# Reading the interface between a minibinder and ribosomal protein uS8

The target is small ribosomal subunit protein uS8 from Thermus thermophilus: MLTDPIADMLTRIRNATRVYKESTDVPASRFKEEILRILAREGFIKGYERVDVDGKPYLRVYLKYGPRRQGPDPRPEQVIHHIRRISKPGRRVYVGVKEIPRVRRGLGIAILSTSKGVLTDREARKLGVGGELICEVW

The starting design is an 82-residue minibinder: MLSPEEIRRKVRRIVERFAPELLAGVTPDISFAEILYALRLLQERILEVAREEGLPLDAFEEVFEQLLERALERKEELRRQQ

Predicted structure:
């Protein structure tokens, strides 16, 4: 039993990108899917699809990388440089609209769970809502 | 010590200097992460100019934030033209 399924997904994505995997699978959930939709739309991953692995629903996350570097280390630049769980079971973090943080001085995003859905910090501010601060990415 | 107005003027000057180069790469389909990558490519040059202008360190992020906003606005403008 996972105590934080969202942190598990983010860790699997982080670890998979660091070894340059094409994809990684996570157990499916609606909330995970909403987070992945934002990551794809904002360009941090290529996308995802629902798959069935041994009769169990999974989300296959297709990972994204930058162009090949020049020099002695030709590995592509990472697209996701940072991805971190903020609100956790046992220590939830809720913010009003005025308290939504600036991630990496504006050069990143936060993902929030709000009454109007799962949104980026920019979307939440535009709609005038706060919510649970789920994670940050840049 | 620079006044808030002097800081705002310097920020605007730097933003206007680099905006054309950034905006030239904006397309209707550009993602947030791709705009960040484009900003990373300009970063060292922007920081050099900001230091030359005497901009305090806590105002550097205002330059990048304004450039990001310009890119997002340009993307939206191009999408409306489709």
């Amino acid at each position: 039993m996972l105590t934080d399924p969202i942190a598990d997904m983010l860790t699997r994505i982080r670890n998979a990108t660091r070894v340059y995997k094409e994809s990684t699978d996570v157990p499916a959930s609606r909330f995970k899917e909403e987070i992945l939709r934002i990551l794809a739309r904002e360009g941090f991953i290529k996308g995802y699809e629902r798959v069935d692995v041994d009769g169990k629903p999974y989300l296959r996350v297709y990972l994204k990388y930058g162009p090949r570097r020049q020099g002695p280390d030709p590995r592509p630049e990472q697209v996701i440089h940072h991805i971190r769980r903020i609100s956790k079971p046992g220590r939830r973090v809720y913010v009003g609209v005025k308290e939504i943080p600036r991630v990496r001085r504006g050069l990143g995003i936060a993902i929030l769970s709000t009454s109007k859905g799962v949104l980026t910090d920019r979307e939440a501010r535009k709609l005038g809502v706060g919510g649970e601060l789920i994670c940050e990415v840049w | 010590m620079l006044s808030p107005e002097e800081i705002r003027r310097k920020v605007r000057r730097i933003v206007e200097r680099f905006a054309p180069e950034l905006l030239a790469g904006v397309t209707p389909d550009i993602s947030f992460a791709e705009i960040l990558y484009a900003l990373r490519l300009l970063q060292e040059r922007i920081l050099e100019v900001a230091r030359e202008e005497g901009l305090p360190l806590d105002a550097f992020e205002e330059v990048f934030e304004q450039l990001l906003e310009r890119a997002l606005e340009r993307k939206e403008e191009l999408r409306r033209q489709q």

The binder's second and third helices face a site built largely from target loops. On the target, Phe44, Leu107 and Ile109 offer nonpolar surface near Glu42 and Gly43, with Lys64, Glu77, His81 and several arginines around them.

All structures and binding outcomes here are computer predictions, not measurements. Each round alters the parent sequence, meaning the best design so far. Changes always refer to the binder.

## Helix 2 and its neighbours

Round 1 tries p.Phe32Glu + p.Ala33Gly. Both original residues hydrogen-bond through their backbones to that of target Glu42. Binder Phe32 also rests against target Glu42, Phe44, Gly108 and Ile109, and binder Ala33 against target Gly43 and Phe44. Predicted binding worsens sharply, and no reliable pose emerges. Putting a charge on nonpolar surface and a flexible glycine in a helix could each be costly.

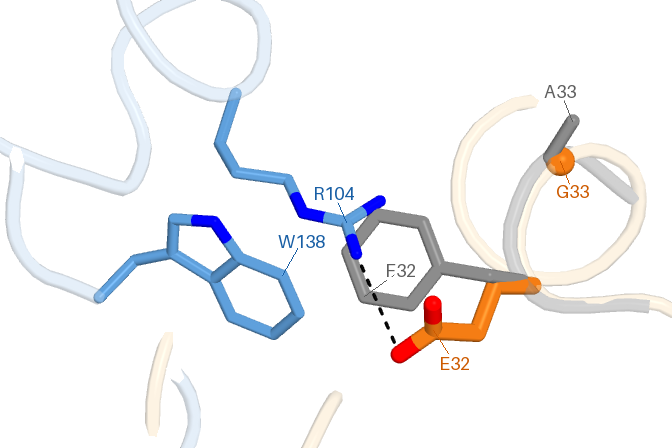
The changes p.Phe32Glu + p.Ala33Gly with target Arg104 and Trp138, parent overlaid, show old side chains in gray, new in orange and target residues in blue. Here and below, any dashes link polar atoms that lie close in one sampled model; only those that persist from model to model count as bonds in the text.

Round 2 makes p.Ala33Arg + p.Arg40Thr. The alanine lies against target Gly43 and Phe44, while the original arginine hydrogen-bonds to target His81. The prediction is a large decrease in binding, with the binder's placement uncertain. Arginine may be too bulky for position 33, and threonine too short to reach the histidine.

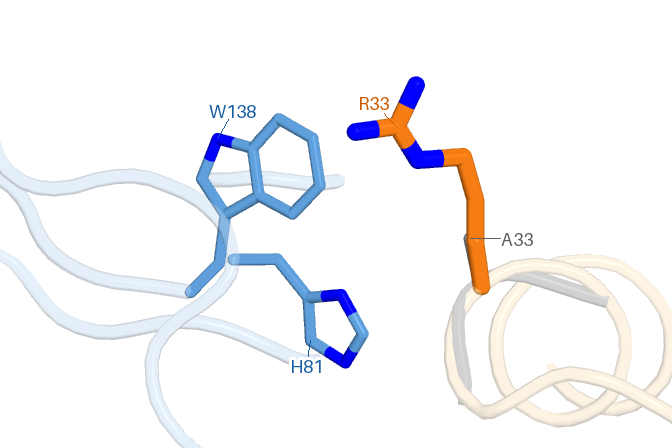
The change p.Ala33Arg appears with target His81 and Trp138, parent overlaid.

Round 3 introduces p.Leu36Lys + p.Glu65Tyr, replacing a leucine that touches target Leu107 and a glutamate salt-bridged to target Arg102. This binder is expected to stick less well than the parent sequence. The lysine hydrogen-bonds to the backbone of target Leu107 but sits near target Arg104, and the tyrosine lies against target Arg102 and Gly106. Charge repulsion and the lost salt bridge are both plausible costs.

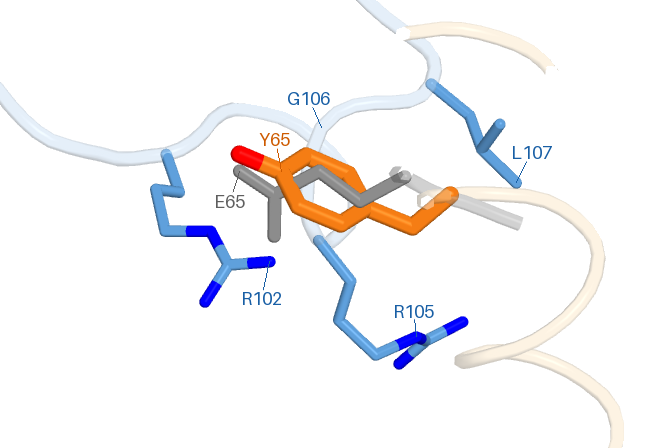
The change p.Glu65Tyr is drawn with target Arg102, Arg105, Gly106 and Leu107.

Round 4 pairs p.Thr27Ser + p.Ala33Gly. The threonine, in a loop, has no persistent target contact, whereas the alanine meets target Gly43 and Phe44. The modelled interaction is far weaker than the parent's and has no dependable pose. Suspicion falls on losing alanine's methyl group, which both packs and favors a helix, though the loop change may contribute.

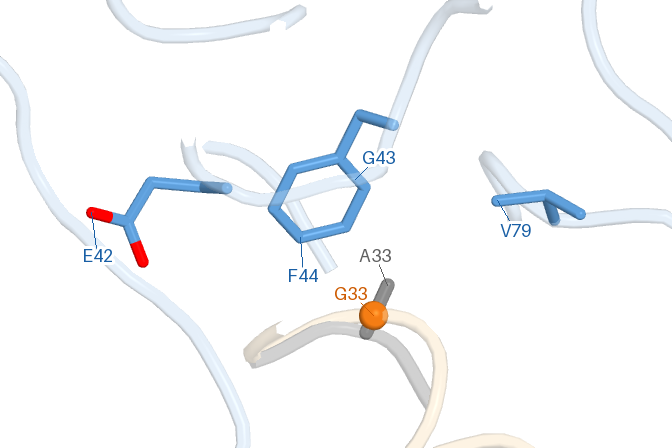
The change p.Ala33Gly is shown with target Glu42, Gly43, Phe44 and Val79.

## Around target Gly43, Leu107 and Glu77

Round 5, still working from the starting design, tests p.Ser31Thr + p.Leu68Phe. The serine, just before helix 2, only grazes target Arg41, Glu42, Gly43 and Lys64; the leucine, in helix 3, contacts target Leu107. Predicted binding improves greatly, and this becomes the parent sequence. Binder Thr31 settles against target Glu42 and Gly43, and binder Phe68 meets target Leu107, from which binder Phe64 eases away. The larger side chains probably fill space better, but their contributions cannot be separated.

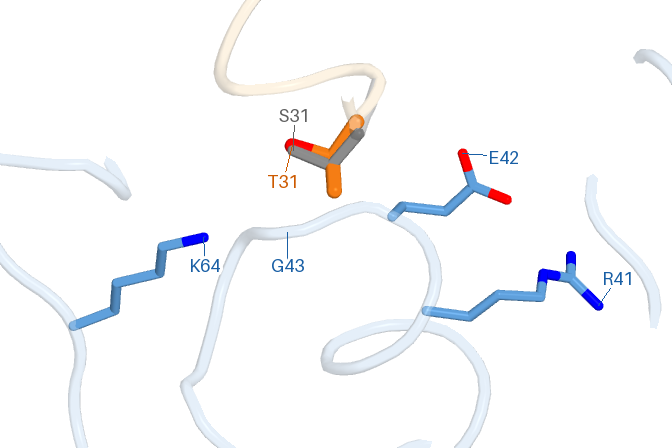
The change p.Ser31Thr appears with target Arg41, Glu42, Gly43 and Lys64.

Round 6 applies p.Leu41Gln + p.Leu47Phe to helix 2 leucines that lack lasting target contacts. Computed binding shows a slight increase, and both changes are carried forward. Binder Gln41 hydrogen-bonds to target Glu77, while binder Phe47 stays off the interface. The new bond is a reasonable explanation, although an effect within the binder is also possible.

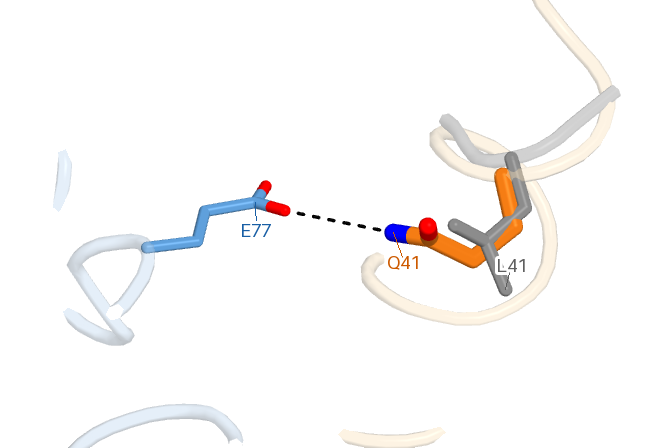
The change p.Leu41Gln is drawn with target Glu77.

## The start of helix 2 and the charged rim

Round 7 tries p.Phe32Tyr + p.Ala33Gly. Both old residues bond to the backbone of target Glu42, and the phenylalanine's contacts now include target Leu107. The variant is predicted to stick far less well than the parent sequence. Without a trustworthy pose, contacts cannot say whether the added hydroxyl or the missing methyl matters more.

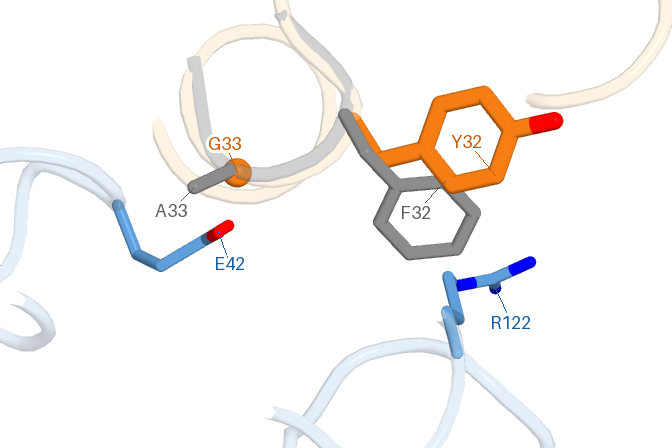
The changes p.Phe32Tyr + p.Ala33Gly appear with target Glu42 and Arg122, parent overlaid.

Round 8 makes p.Phe32Thr + p.Glu61Asp, replacing the ring on the nonpolar patch and a glutamate paired with target Arg105. The computed interaction is weaker than the parent's, and the pose shifts. Binder Asp61 keeps the salt bridge. Binder Thr32 adds a hydrogen bond to target Glu42 but no longer reaches target Phe44, Leu107, Gly108 or Ile109, suggesting that a polar bond does not repay the lost packing.

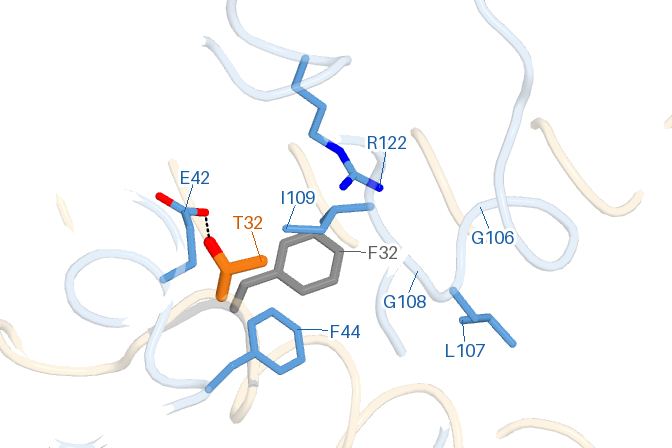
The change p.Phe32Thr is shown with target residues including Glu42, Phe44, Leu107 and Ile109.

Round 9 introduces p.Thr31Arg + p.Tyr37Met. The threonine touches target Glu42 and Gly43, and the tyrosine target Pro67 and Glu77. Predicted binding roughly holds, and the parent sequence stays. Both replacements preserve those contacts, and methionine also reaches target Val79. However, the arginine approaches positively charged target Lys64, and binder Arg40 and Gln41 lose their bonds to target Glu77, so gains and losses may cancel.

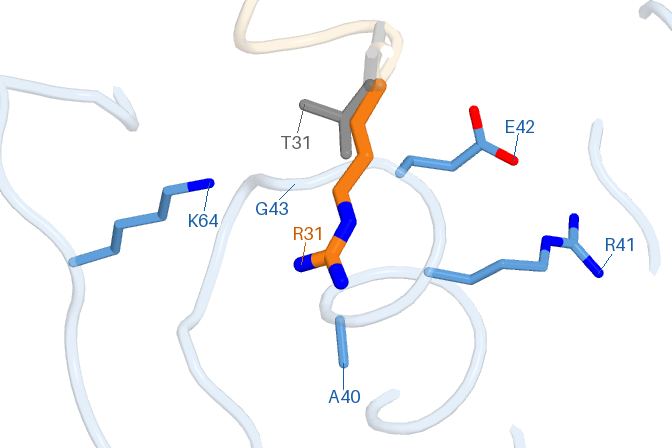
The change p.Thr31Arg appears with target Ala40, Arg41, Glu42, Gly43 and Lys64.

Round 10 repeats p.Phe32Glu + p.Ala33Gly on the current parent, where both old residues still contact target Glu42 and Phe44. A large decrease in binding is again predicted, with no settled pose. The changes accepted since round 1 apparently cannot compensate.

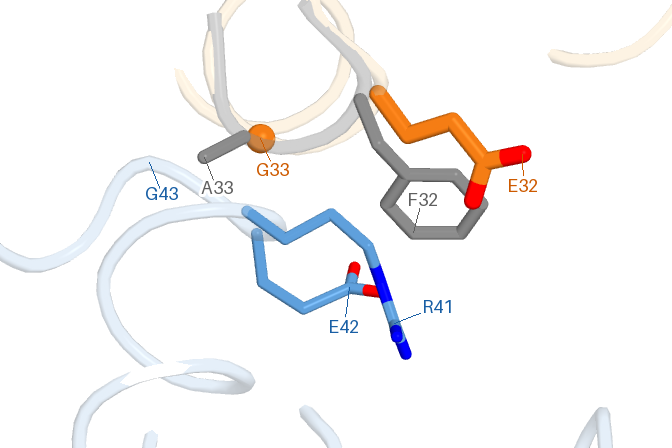
The changes p.Phe32Glu + p.Ala33Gly are drawn with target Arg41, Glu42 and Gly43, parent overlaid.

Round 11 tests p.Ala33Gln + p.Glu65Tyr. The alanine sits on target Gly43 and Phe44, and in this parent the glutamate pairs with target Arg105. The binder is expected to stick much less well than the parent sequence. Glutamine keeps alanine's contacts and adds target Val79, while tyrosine trades the salt bridge for packing against target Arg102 and Arg122. Nearby, binder Thr31, Glu34 and Leu36 lose contact with target Glu42, Lys64 and Phe44, respectively, so extra bulk at position 33 may be displacing its neighbours.

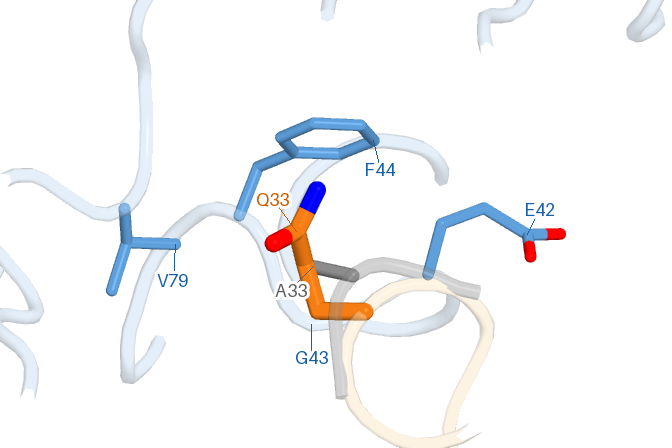
The change p.Ala33Gln is shown with target Glu42, Gly43, Phe44 and Val79.

Round 12 combines p.Leu39Phe + p.Glu61Val. The leucine just brushes target Leu107, and the glutamate pairs with target Arg105. The modelled interaction is weaker than the parent's. Phenylalanine gains no firmer contact, and valine touches the arginine without a salt bridge. Binder Glu65 also loses its bridge to that arginine, and the bonds to target Glu77 lapse. Valine's poor fit to helices or the larger ring might unsettle these contacts.

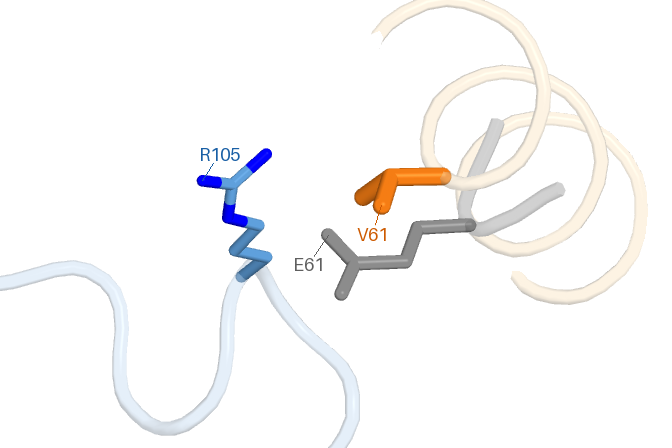
The change p.Glu61Val appears with target Arg105.

Round 13 makes p.Phe32Gln + p.Glu62Trp, replacing the ring against target Phe44 and Ile109 and a glutamate that scarcely reaches target Arg105. Predicted binding worsens greatly, and the binder cannot be placed reliably. This fits a need for nonpolar bulk at position 32, though the tryptophan may share the blame.

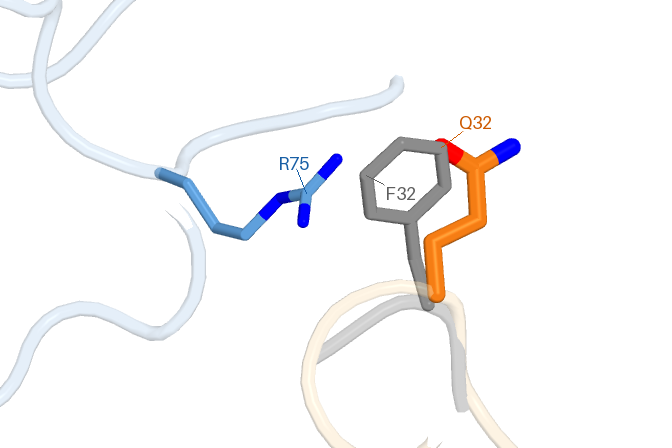
The change p.Phe32Gln is drawn with target Arg75, parent overlaid.

Round 14 tries p.Glu34Asp + p.Glu61Met. These glutamates form salt bridges with target Lys64 and Arg105, respectively. The prediction is essentially no change in binding, so the parent sequence remains. Aspartate keeps the lysine bridge, methionine lies along the arginine, and binder Glu65 gains a bridge to target Arg102. A negative charge at position 61 therefore seems dispensable.

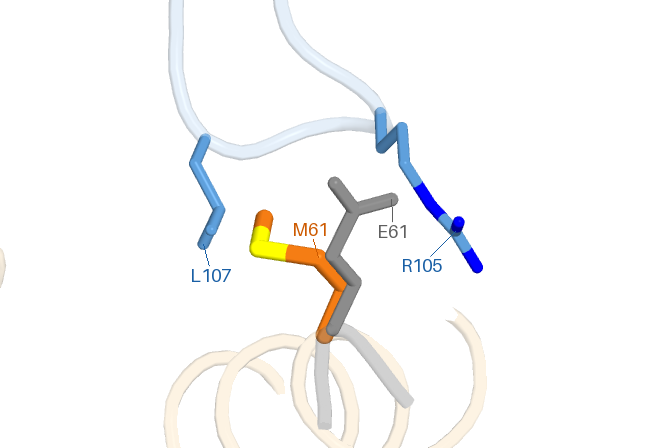
The change p.Glu61Met is shown with target Arg105 and Leu107.

Round 15 introduces p.Ala33Ser + p.Glu65Gln, altering the methyl against target Gly43 and Phe44 and a carboxylate paired with target Arg105. This binder is predicted to stick less well than the parent sequence. Serine retains the packing and hydrogen-bonds to the backbone of target Gly43, while glutamine bonds to that of target Arg105. The salt bridge goes, as does packing by binder Leu36 on target Phe44 and binder Arg40 on target His81. Those losses may outweigh the new bonds.

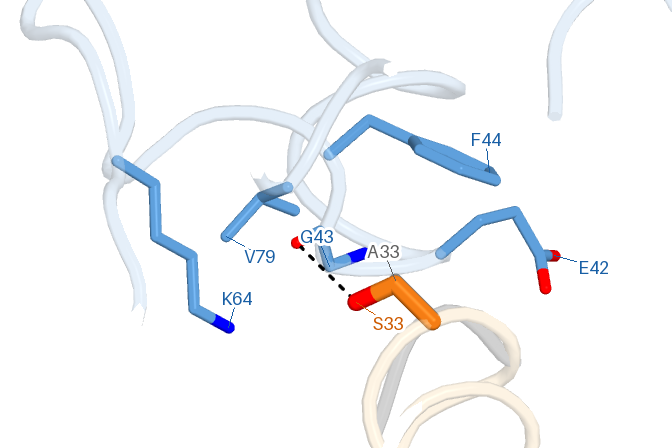
The change p.Ala33Ser appears with target Glu42, Gly43, Phe44, Lys64 and Val79.

Round 16 pairs p.Thr31Pro + p.Phe32Tyr. The threonine contacts target Glu42 and Gly43, and the phenylalanine covers the nonpolar patch. The computed interaction is far weaker than the parent's. Proline touches only target Gly43, and the salt bridge to target Lys64 disappears. Tyrosine keeps most of the ring's contacts and hydrogen-bonds to the backbones of target Gly106 and Gly108. Burying its hydroxyl may cost more than those bonds return, or proline may distort the entry to the helix.

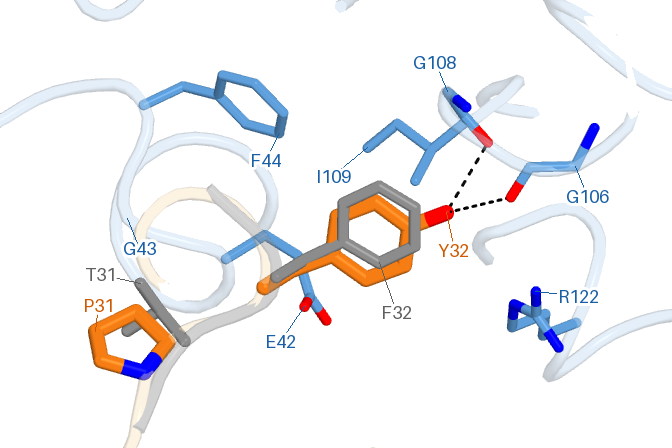
The changes p.Thr31Pro + p.Phe32Tyr are drawn with target residues including Glu42, Gly43, Gly106 and Gly108.

## Facing target Arg105 and His81

Round 17 tests p.Glu61Met + p.Phe64Leu. The glutamate pairs with target Arg105, while the phenylalanine only skims target Leu107. Predicted binding improves slightly, and both changes enter the parent sequence. Binder Met61 rests against target Arg105, which now pairs with binder Asp58, and binder Phe32 gains contact with target Arg122. Binder Leu64 remains marginal to the interface. The neutral result with methionine in round 14 hints that leucine helps, but neither change is tested alone.

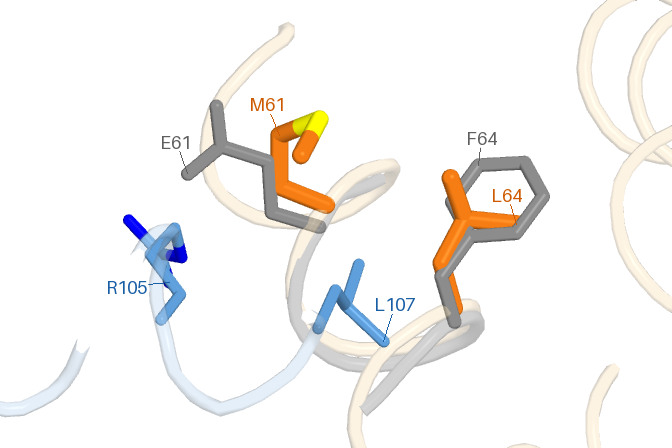
The changes p.Glu61Met + p.Phe64Leu appear with target Arg105 and Leu107.

Round 18 makes p.Leu39Val + p.Arg40Tyr. The leucine grazes target Leu107; the arginine forms a salt bridge with target Glu77 and a hydrogen bond with target His81. Computed binding decreases. Valine has no stable contact, while tyrosine leans on target His81 and hydrogen-bonds to target Arg104. The salt bridge is gone, and binder Tyr37 and Gln41 also let go of target Glu77, so disruption of that network is a likely cost.

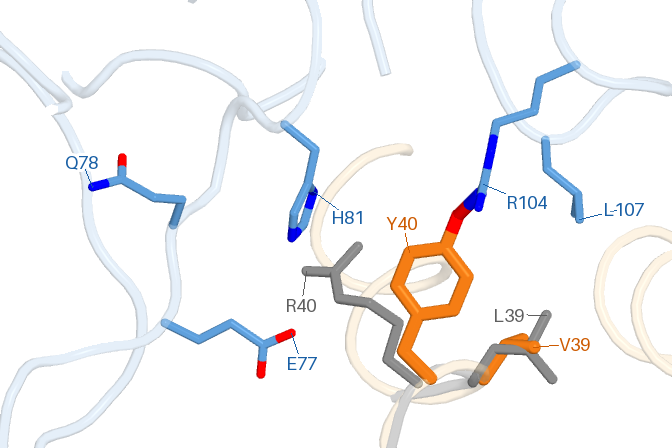
The changes p.Leu39Val + p.Arg40Tyr are shown with target Glu77, Gln78, His81, Arg104 and Leu107.

## The whole interface

The best design comes from round 17 and is predicted to bind far better than the start, in a confidently modelled pose. It carries p.Ser31Thr + p.Leu41Gln + p.Leu47Phe + p.Glu61Met + p.Phe64Leu + p.Leu68Phe.

Its sequence is: MLSPEEIRRKVRRIVERFAPELLAGVTPDITFAEILYALRQLQERIFEVAREEGLPLDAFMEVLEQLFERALERKEELRRQQ

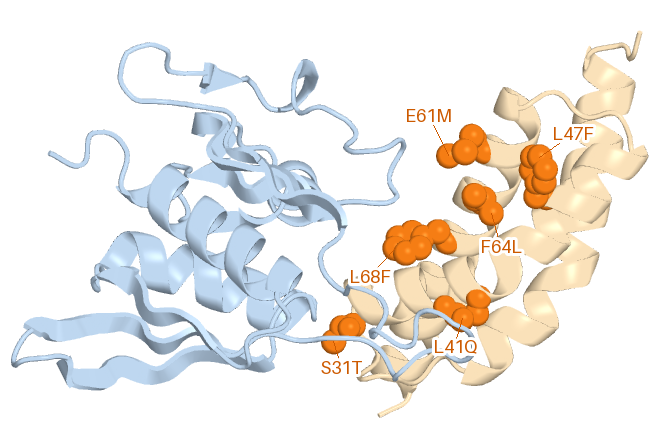
The final complex shows the target in pale blue, the binder in pale orange and side chains that differ from the start as orange spheres.

The predictions favor an anchor at the start of helix 2: binder Phe32 on the nonpolar patch around target Phe44, with small Ala33 beside it, both bonded to the backbone of target Glu42. Every variant altering either fares worse, although always with a second change present. Binder Thr31 and Phe68 together give the largest predicted gain, and nonpolar side chains at positions 36 and 68 suit target Leu107.

At the rim, the predictions favor binder Arg40 and Gln41 facing target Glu77, an acid at position 34 for target Lys64, and binder Glu65 for target Arg102 and Arg105. Position 61 accepts methionine as well as glutamate. They argue against polar replacements at 32, glycine or anything larger than alanine at 33, and lysine at 36, even when such a change adds a hydrogen bond.